Mutating a minibinder against a bacterial nitroreductase

The target, a putative NAD(P)H nitroreductase from Colwelliaceae: MDAIELLLQRQSTAVLGDPAPKAADLNILLSAGMRVPDHGGLKPWHFHVISGQGLQRLSELYVEATTEDLSSMAGLIEGTSIDEHALNDKIAKVAKMPFRAPMIIVISTDYVEHNKVPQQEQLVAAGCCAQSMQMAAFALGYGAMWRTGTLAYNETVKKGLGMAEGNAIAGFLYIGTPTKVANNKPAKDYQDKVTYWK

The starting binder, 86 residues long: MGLKDLFGDDDPKELAKKLIKYLDEKLKKVEKEMPKNLKKEYENARQFLKEADKSGDEEDYIKALDSAQEALDYYIIFLQPRINNQ

A model of the two together, with the target as the first chain:
Amino acid sequence: MDAIELLLQRQSTAVLGDPAPKAADLNILLSAGMRVPDHGGLKPWHFHVISGQGLQRLSELYVEATTEDLSSMAGLIEGTSIDEHALNDKIAKVAKMPFRAPMIIVISTDYVEHNKVPQQEQLVAAGCCAQSMQMAAFALGYGAMWRTGTLAYNETVKKGLGMAEGNAIAGFLYIGTPTKVANNKPAKDYQDKVTYWK
Amino acid sequence: MGLKDLFGDDDPKELAKKLIKYLDEKLKKVEKEMPKNLKKEYENARQFLKEADKSGDEEDYIKALDSAQEALDYYIIFLQPRINNQ
Repeated sequence: MDAIELLLQRQSTAVLGDPAPKAADLNILLSAGMRVPDHGGLKPWHFHVISGQGLQRLSELYVEATTEDLSSMAGLIEGTSIDEHALNDKIAKVAKMPFRAPMIIVISTDYVEHNKVPQQEQLVAAGCCAQSMQMAAFALGYGAMWRTGTLAYNETVKKGLGMAEGNAIAGFLYIGTPTKVANNKPAKDYQDKVTYWK
Repeated sequence: MGLKDLFGDDDPKELAKKLIKYLDEKLKKVEKEMPKNLKKEYENARQFLKEADKSGDEEDYIKALDSAQEALDYYIIFLQPRINNQ
């Protein structure tokens, strides 16, 4: 694929099927993630590649985290009845979320204490990893969807992924084979996002 | 109750718009009683929808829909029973 075409046409894909990236293609994705701009050469990120049985483990982690959150919310609304059926439906829905694709790459920070490179810049570097991976995935004929949501900020999820305290999840990158051909996208107007200095 | 059963549409754009309109109606009269997490997801959903209407991207509508679905879940589980018992 032409490099400029890739930059202008890359789009998210919500419906992702089998197969997941094969080993050679996964190596390309991870290698693309490692080449991003990185102040101080700190490499302040970690990649959690989740597929196969790992998706079930992530599902169980999501259920644990969501159950804790819902229980905490119930305690704060003291004396209020809750709809137990709706709660169970939400838990069942959350359990299915990792199976929306055959592979998930979680991009997390691995912050390095540094007197000149603050955590804000290190988080930006981790975000570049996610973007580079989804560019590579699209170029290879895969689809990807970069998701976050409440689970990306959940401490039980972070601990279950083995993240050190104080780190952030840049995102859950869902990756698979698209079931439909992506249509070309029109250029986005940038007029109200640009200021020129003469 | 599933989102398809409620609105009958698989298109993320139309689902997001219909769900947020539903939430606008249901939450207007209980704004001060909303749990913090519900209020956050509802406000995020509205903001994401505004950005999605500007971009036209399915990805942005999916973000709006995700936040709106989260707000709906909290409403049904925690707030709707309180309102029905008034």

The site combines a greasy patch (target Leu70, Met73, Ile77, Ile82, Ala86 and Leu87) with positive charges (target Lys90, Lys93, Arg147 and Lys188). The binder meets it mainly through its fourth helix. All structures and outcomes here are computed, and none has been checked by experiment. Mutations are always in the binder, and each variant is compared with the current lead, initially the starting design.

1. Suppose we swap in Asn37Glu, Ile76Met and Arg82Val: is that an upgrade? Yes, a predicted upgrade, and the new lead. Glu37 still rests against target Met73, Met76 only grazes target Asp83 and Ala86, and Val82 gives up the arginine's contact with target Thr80. Binder Ile77 newly reaches target Leu70, so the helix may sit better, though no single mutation can take the credit.

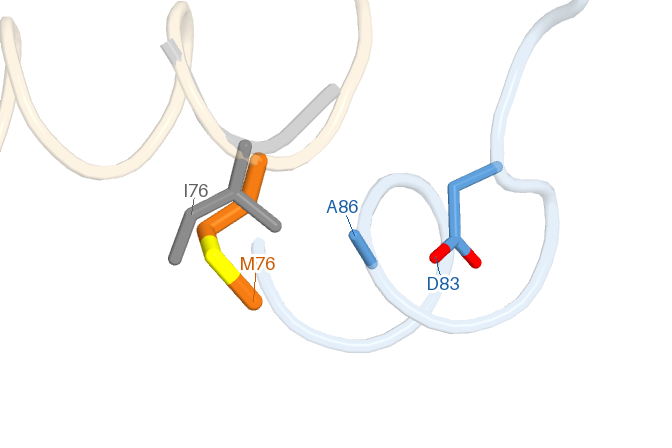
Ile76Met beside target Asp83 and Ala86, with the old side chain gray, the new one orange and target residues blue. These views use one predicted model apiece and draw its polar contacts as dashes; the discussion ignores those that don't recur across predictions.

2. Is a variant with Asp57Tyr and Ile77Val a tighter or looser binder? Far looser, by prediction, with no reliable placement on the target. In the lead, loop residue Asp57 forms a salt bridge with target Lys188, while binder Ile77 nestles among target Leu70, Ala86, Leu87 and Lys90. Tyrosine removes the charge and valine is a carbon short, so either could be responsible.

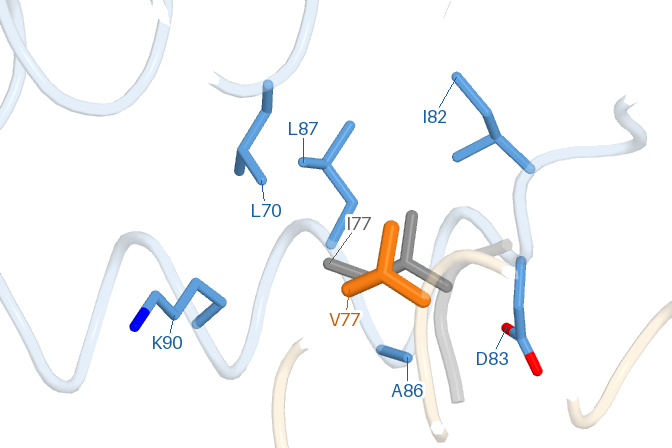
Ile77Val among target Leu70, Ala86, Leu87 and Lys90.

3. Do Pro35Met, Asp73Glu and Ile77Met strengthen binding? No, predicted binding gets weaker. Glu73 keeps the salt bridges to target Lys90 and Lys93, and Met77 keeps the isoleucine's partners. However, Met35 leaves target Ile77 to brush target Met73, and binder Tyr74 loses target Leu70. Longer, more flexible side chains may fit less snugly.

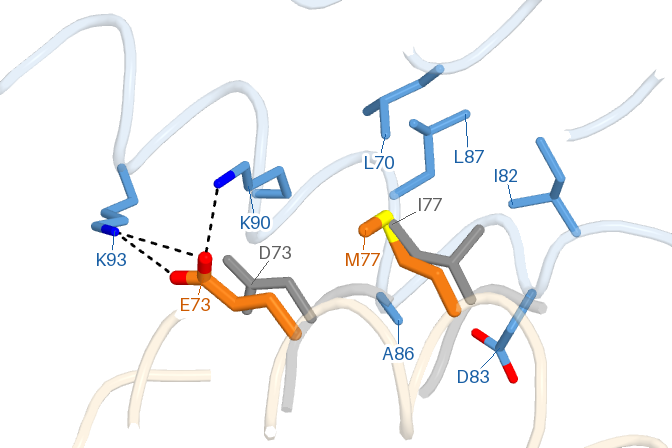
Ile77Met and Asp73Glu near target Leu70, Leu87, Lys90 and Lys93.

4. What's the likely effect of Asp57Tyr, Glu58Gln, Asp73Val and Asn85Lys? Likely a large loss in binding, with no dependable complex. Binder positions 58 and 85 have little contact to lose, but the two aspartates pair with target Lys188, Lys90 and Lys93. Removing these acids is the plausible cause.

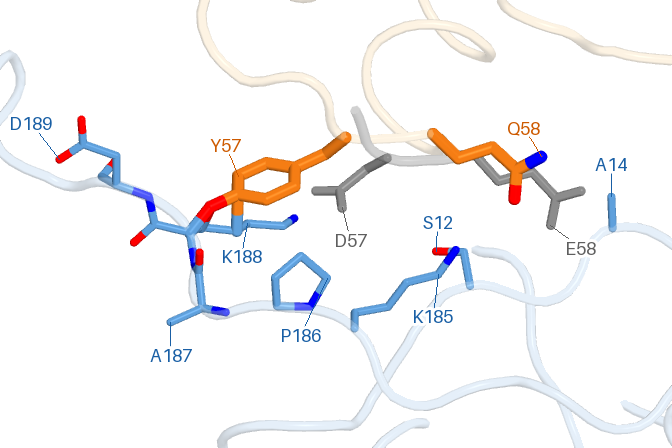
Asp57Tyr and Glu58Gln near target Ser12, Lys185 and Lys188.

5. Do Pro35Ile and Gln69Asp affect binding? They seem to: predicted binding improves, and both are carried forward. Ile35 keeps the loop against target Ile77. Where Gln69 only skims target Lys93, Asp69 forms a salt bridge with it, which may outweigh binder Tyr74 losing target Leu70.

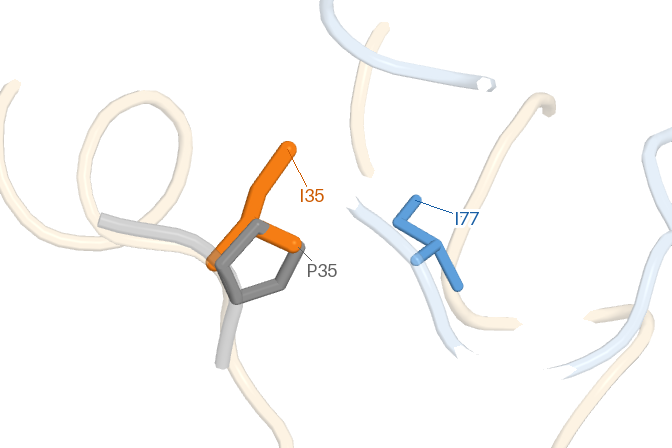
Pro35Ile beside target Ile77.

6. With Glu37Pro, Tyr74Thr, Ile77Phe and Phe78Leu, is binding increased, decreased or unchanged? Greatly decreased in the prediction, which finds no convincing arrangement. All four positions face the greasy patch, with Phe78 spanning target Leu70, Met73, Ala74, Ile77 and Ile82. Shrinking two rings while adding another probably spoils the fit, and proline may disturb the third helix.

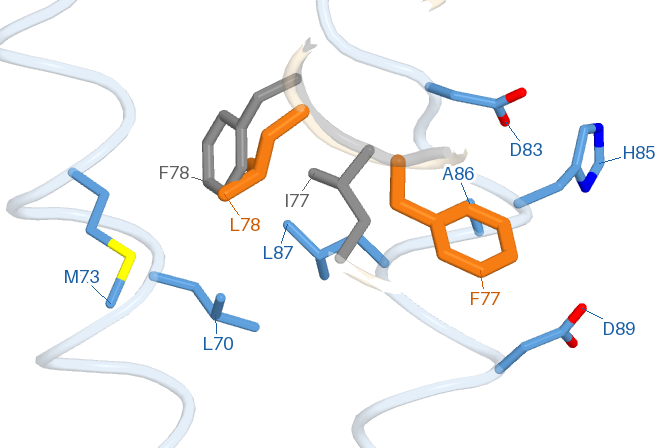
Ile77Phe and Phe78Leu, laid onto the earlier design's pose, near target Leu70, Met73, Ala86 and Leu87.

7. Would Leu23Lys, Ile35Pro, Asp57Glu and Pro81Ala be an upgrade? No, a steep predicted downgrade, and the binder shifts position. Ala81 loses the proline's hold on target Ile82 and Asp83, Pro35 misses target Ile77, and Glu57 touches target Lys188 without a salt bridge. Binder Glu37 and Glu70 also lose their partners. Lys23 is off the interface, though a charge replacing leucine could unsettle the fold.

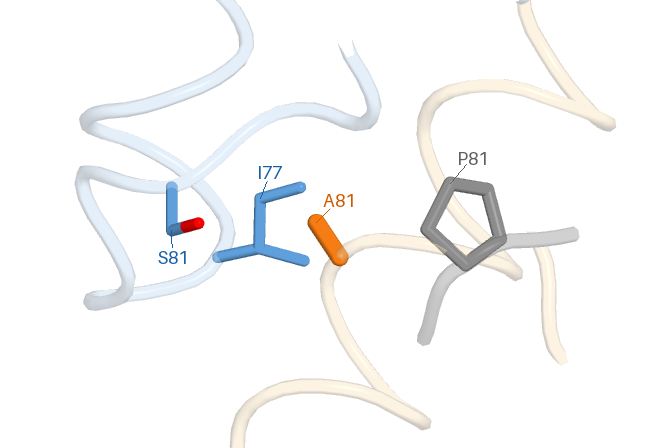
Pro81Ala near target Ile77 and Ser81, with the old binder laid onto the new pose.

8. Do Asp69Met and Ala71Asp make a tighter or looser binder? Much looser, as modelled, with no settled binding position. Met69 cannot form the salt bridge to target Lys93, but earlier leads manage without it. Suspicion therefore also falls on Asp71, which puts a charge at a noncontacting helix position that may support the fold.

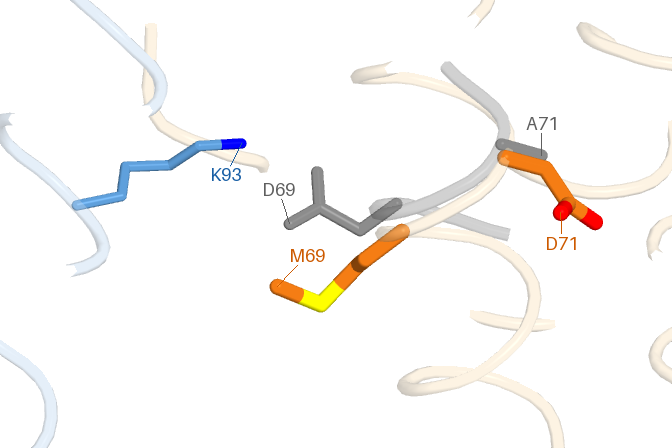
Asp69Met and Ala71Asp, shown with target Lys93.

9. Do Asp9Thr, Leu19Val, Val30Ala and Lys40Glu strengthen binding? Yes, they are predicted to, and this becomes the lead. None of these positions holds a lasting contact with the target before or after, so contacts don't explain the gain.

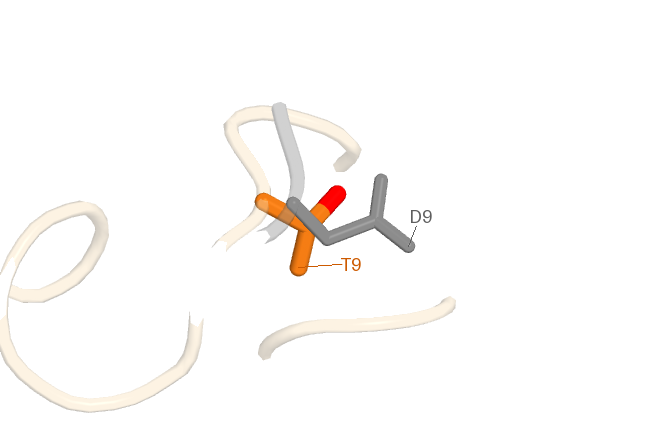
Asp9Thr, with no target residue close enough to draw.

10. What should we expect from Glu58Val and Met76Lys? Likely no real change in binding, so the lead stays. Val58 picks up a contact with target Ser12, and Lys76 grazes target Asp83 and Ala86 as methionine does. Both positions appear peripheral.

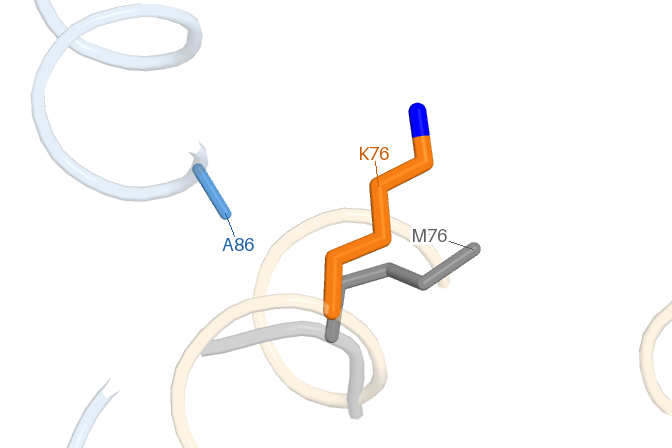
Met76Lys beside target Ala86.

11. Do Glu59Tyr and Tyr74Ala affect binding? They seem to: predicted binding weakens sharply. Tyr59 reaches target Met145 but gives up the glutamate's hydrogen bond to target Ser12. Ala74 no longer reaches target Met73, and binder Asp57 loses its salt bridge to target Lys188. The added contact apparently cannot repay these losses.

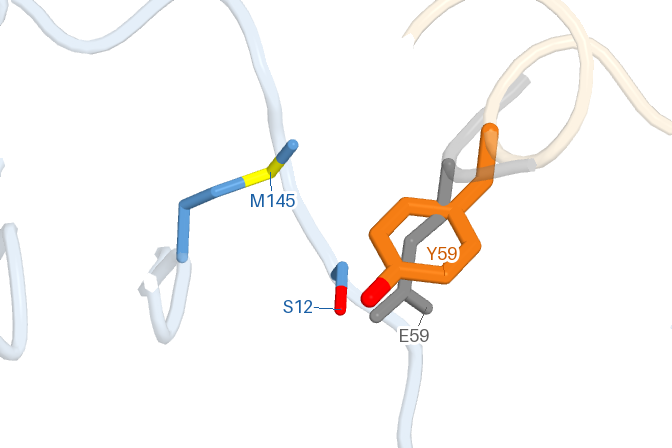
Glu59Tyr beside target Ser12 and Met145.

12. How should we classify binding with Glu41Lys, Glu58Tyr, Asp73Phe and Gln80Thr? Greatly decreased in the model, which cannot place the binder with confidence. Binder positions 41, 58 and 80 have at most fleeting contacts. Asp73Phe is the leading suspect, since it puts a bulky, uncharged ring where an acid pairs with target Lys90 and Lys93.

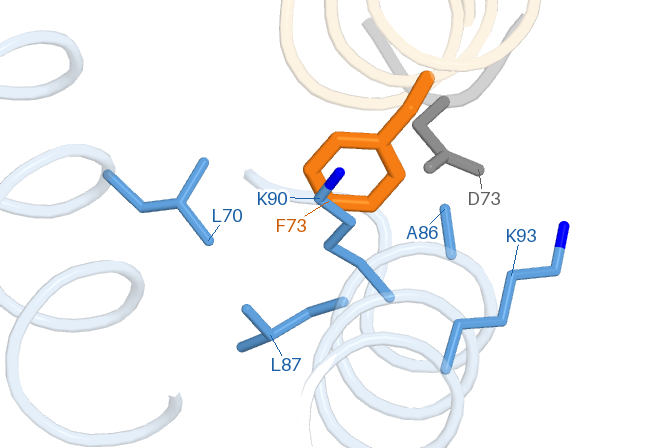
Asp73Phe near target Lys90 and Lys93.

13. Suppose we try Tyr61Thr, Asp73Glu and Ile77Val: is that an upgrade? No, a major predicted downgrade, without a trustworthy complex. Tyr61 makes no regular target contact, though it may support the fold. Glu73 keeps its charge and holds both target lysines in variant 3, so suspicion leans toward Val77 underfilling the space by target Leu70 and Leu87.

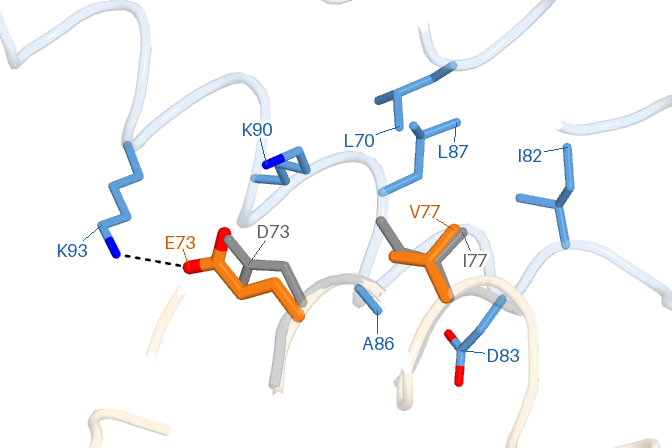
Ile77Val and Asp73Glu near target Leu70, Leu87, Lys90 and Lys93.

14. Is the variant with Glu37Asn, Arg46Lys and Val82Leu tighter or looser? Far looser, the prediction says, and its placement is uncertain. In the current lead, Glu37 touches target Met73, Val82 touches target Thr80, and Arg46 has no regular partner on the target. The mutations are mild and Asn37 appears in the starting design, so contacts leave this result unexplained.

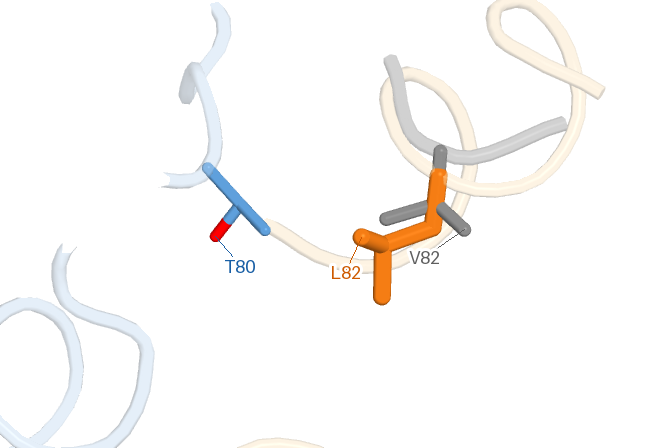
Val82Leu beside target Thr80.

15. Do Gly2Ser, Ile35Pro, Asp69Glu and Asn85Ala strengthen binding? No, predicted binding stays about the same, and the lead is kept. Pro35 still meets target Ile77, Glu69 preserves the bridge to target Lys93, and binder Tyr74 regains target Leu70. Ser2 is off the interface, and Ala85 loses only a faint touch on target Ser81. This hints that the acid at 69 matters more to variant 5 than Ile35 does.

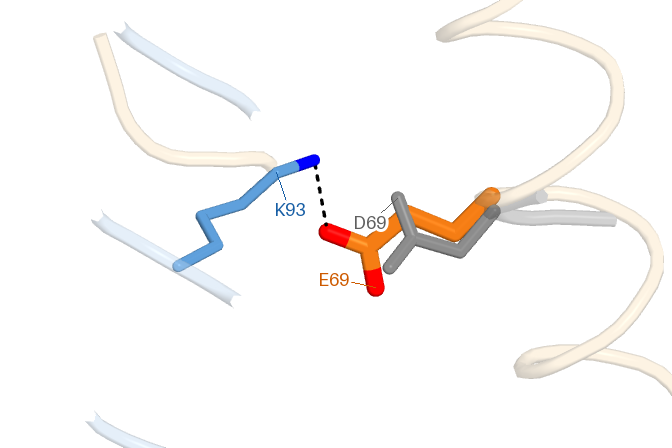
Asp69Glu beside target Lys93.

16. What's the likely effect of Leu6Arg, Lys13Glu, Lys32Gly and Gln80Lys? Likely a gain in binding, and all four are kept. The first three lie off the interface, and Lys80 drops the glutamine's slight contact with target Asp83. No new contact accounts for the improvement.

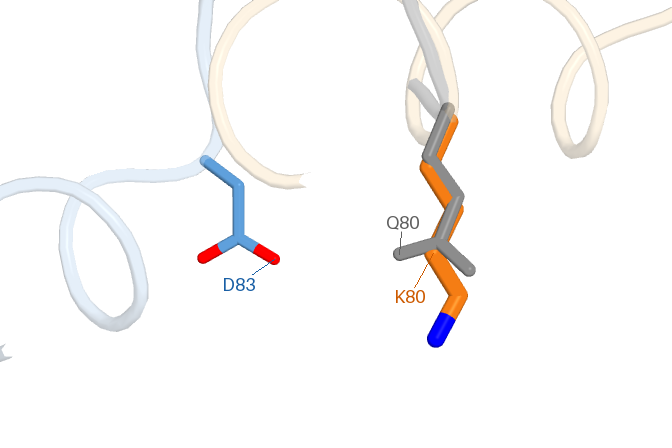
Gln80Lys, shown with target Asp83.

The best design is variant 16, which accumulates the mutations of variants 1, 5, 9 and 16. It has a confidently modelled interface and is predicted to bind far better than the start.

Its sequence: MGLKDRFGTDDPEELAKKVIKYLDEKLKKAEGEMIKELKEEYENARQFLKEADKSGDEEDYIKALDSADEALDYYMIFLKPVINNQ

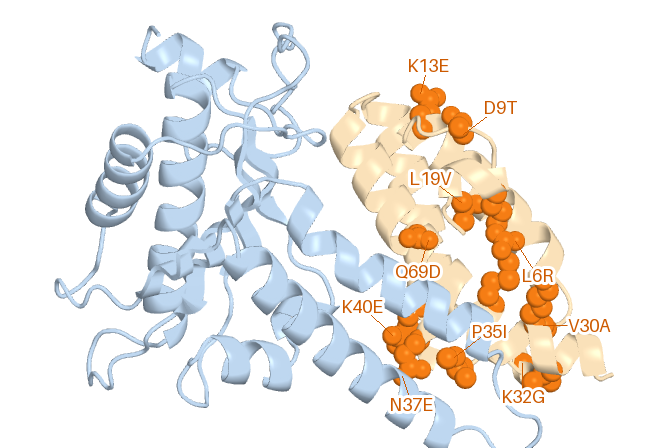
The whole final complex, with the target pale blue, the binder pale orange and side chains that differ from the start as orange spheres.

So what does this target want? The predictions favor a closely fitted hydrophobic center: binder Ile77 and Phe78 on the greasy patch, flanked by Tyr74 and Pro81, with isoleucine or proline at 35. Binder Ile77 also makes a backbone hydrogen bond with target Asp83.

Around that center, they favor acids. Binder Asp57 pairs with target Lys188, Asp66 with target Arg147, and Glu70 with target Lys90. Binder Asp73 bridges target Lys90 and Lys93, either acid at 69 reaches target Lys93, and binder Glu59 hydrogen-bonds to target Ser12.

They argue against replacing binder Asp57, Asp73 or Ile77, even with close relatives, against shrinking binder Tyr74, Phe78 or Pro81, and against charging possible core positions such as 23 and 71. Every variant changes several residues at once, so these preferences remain inferences.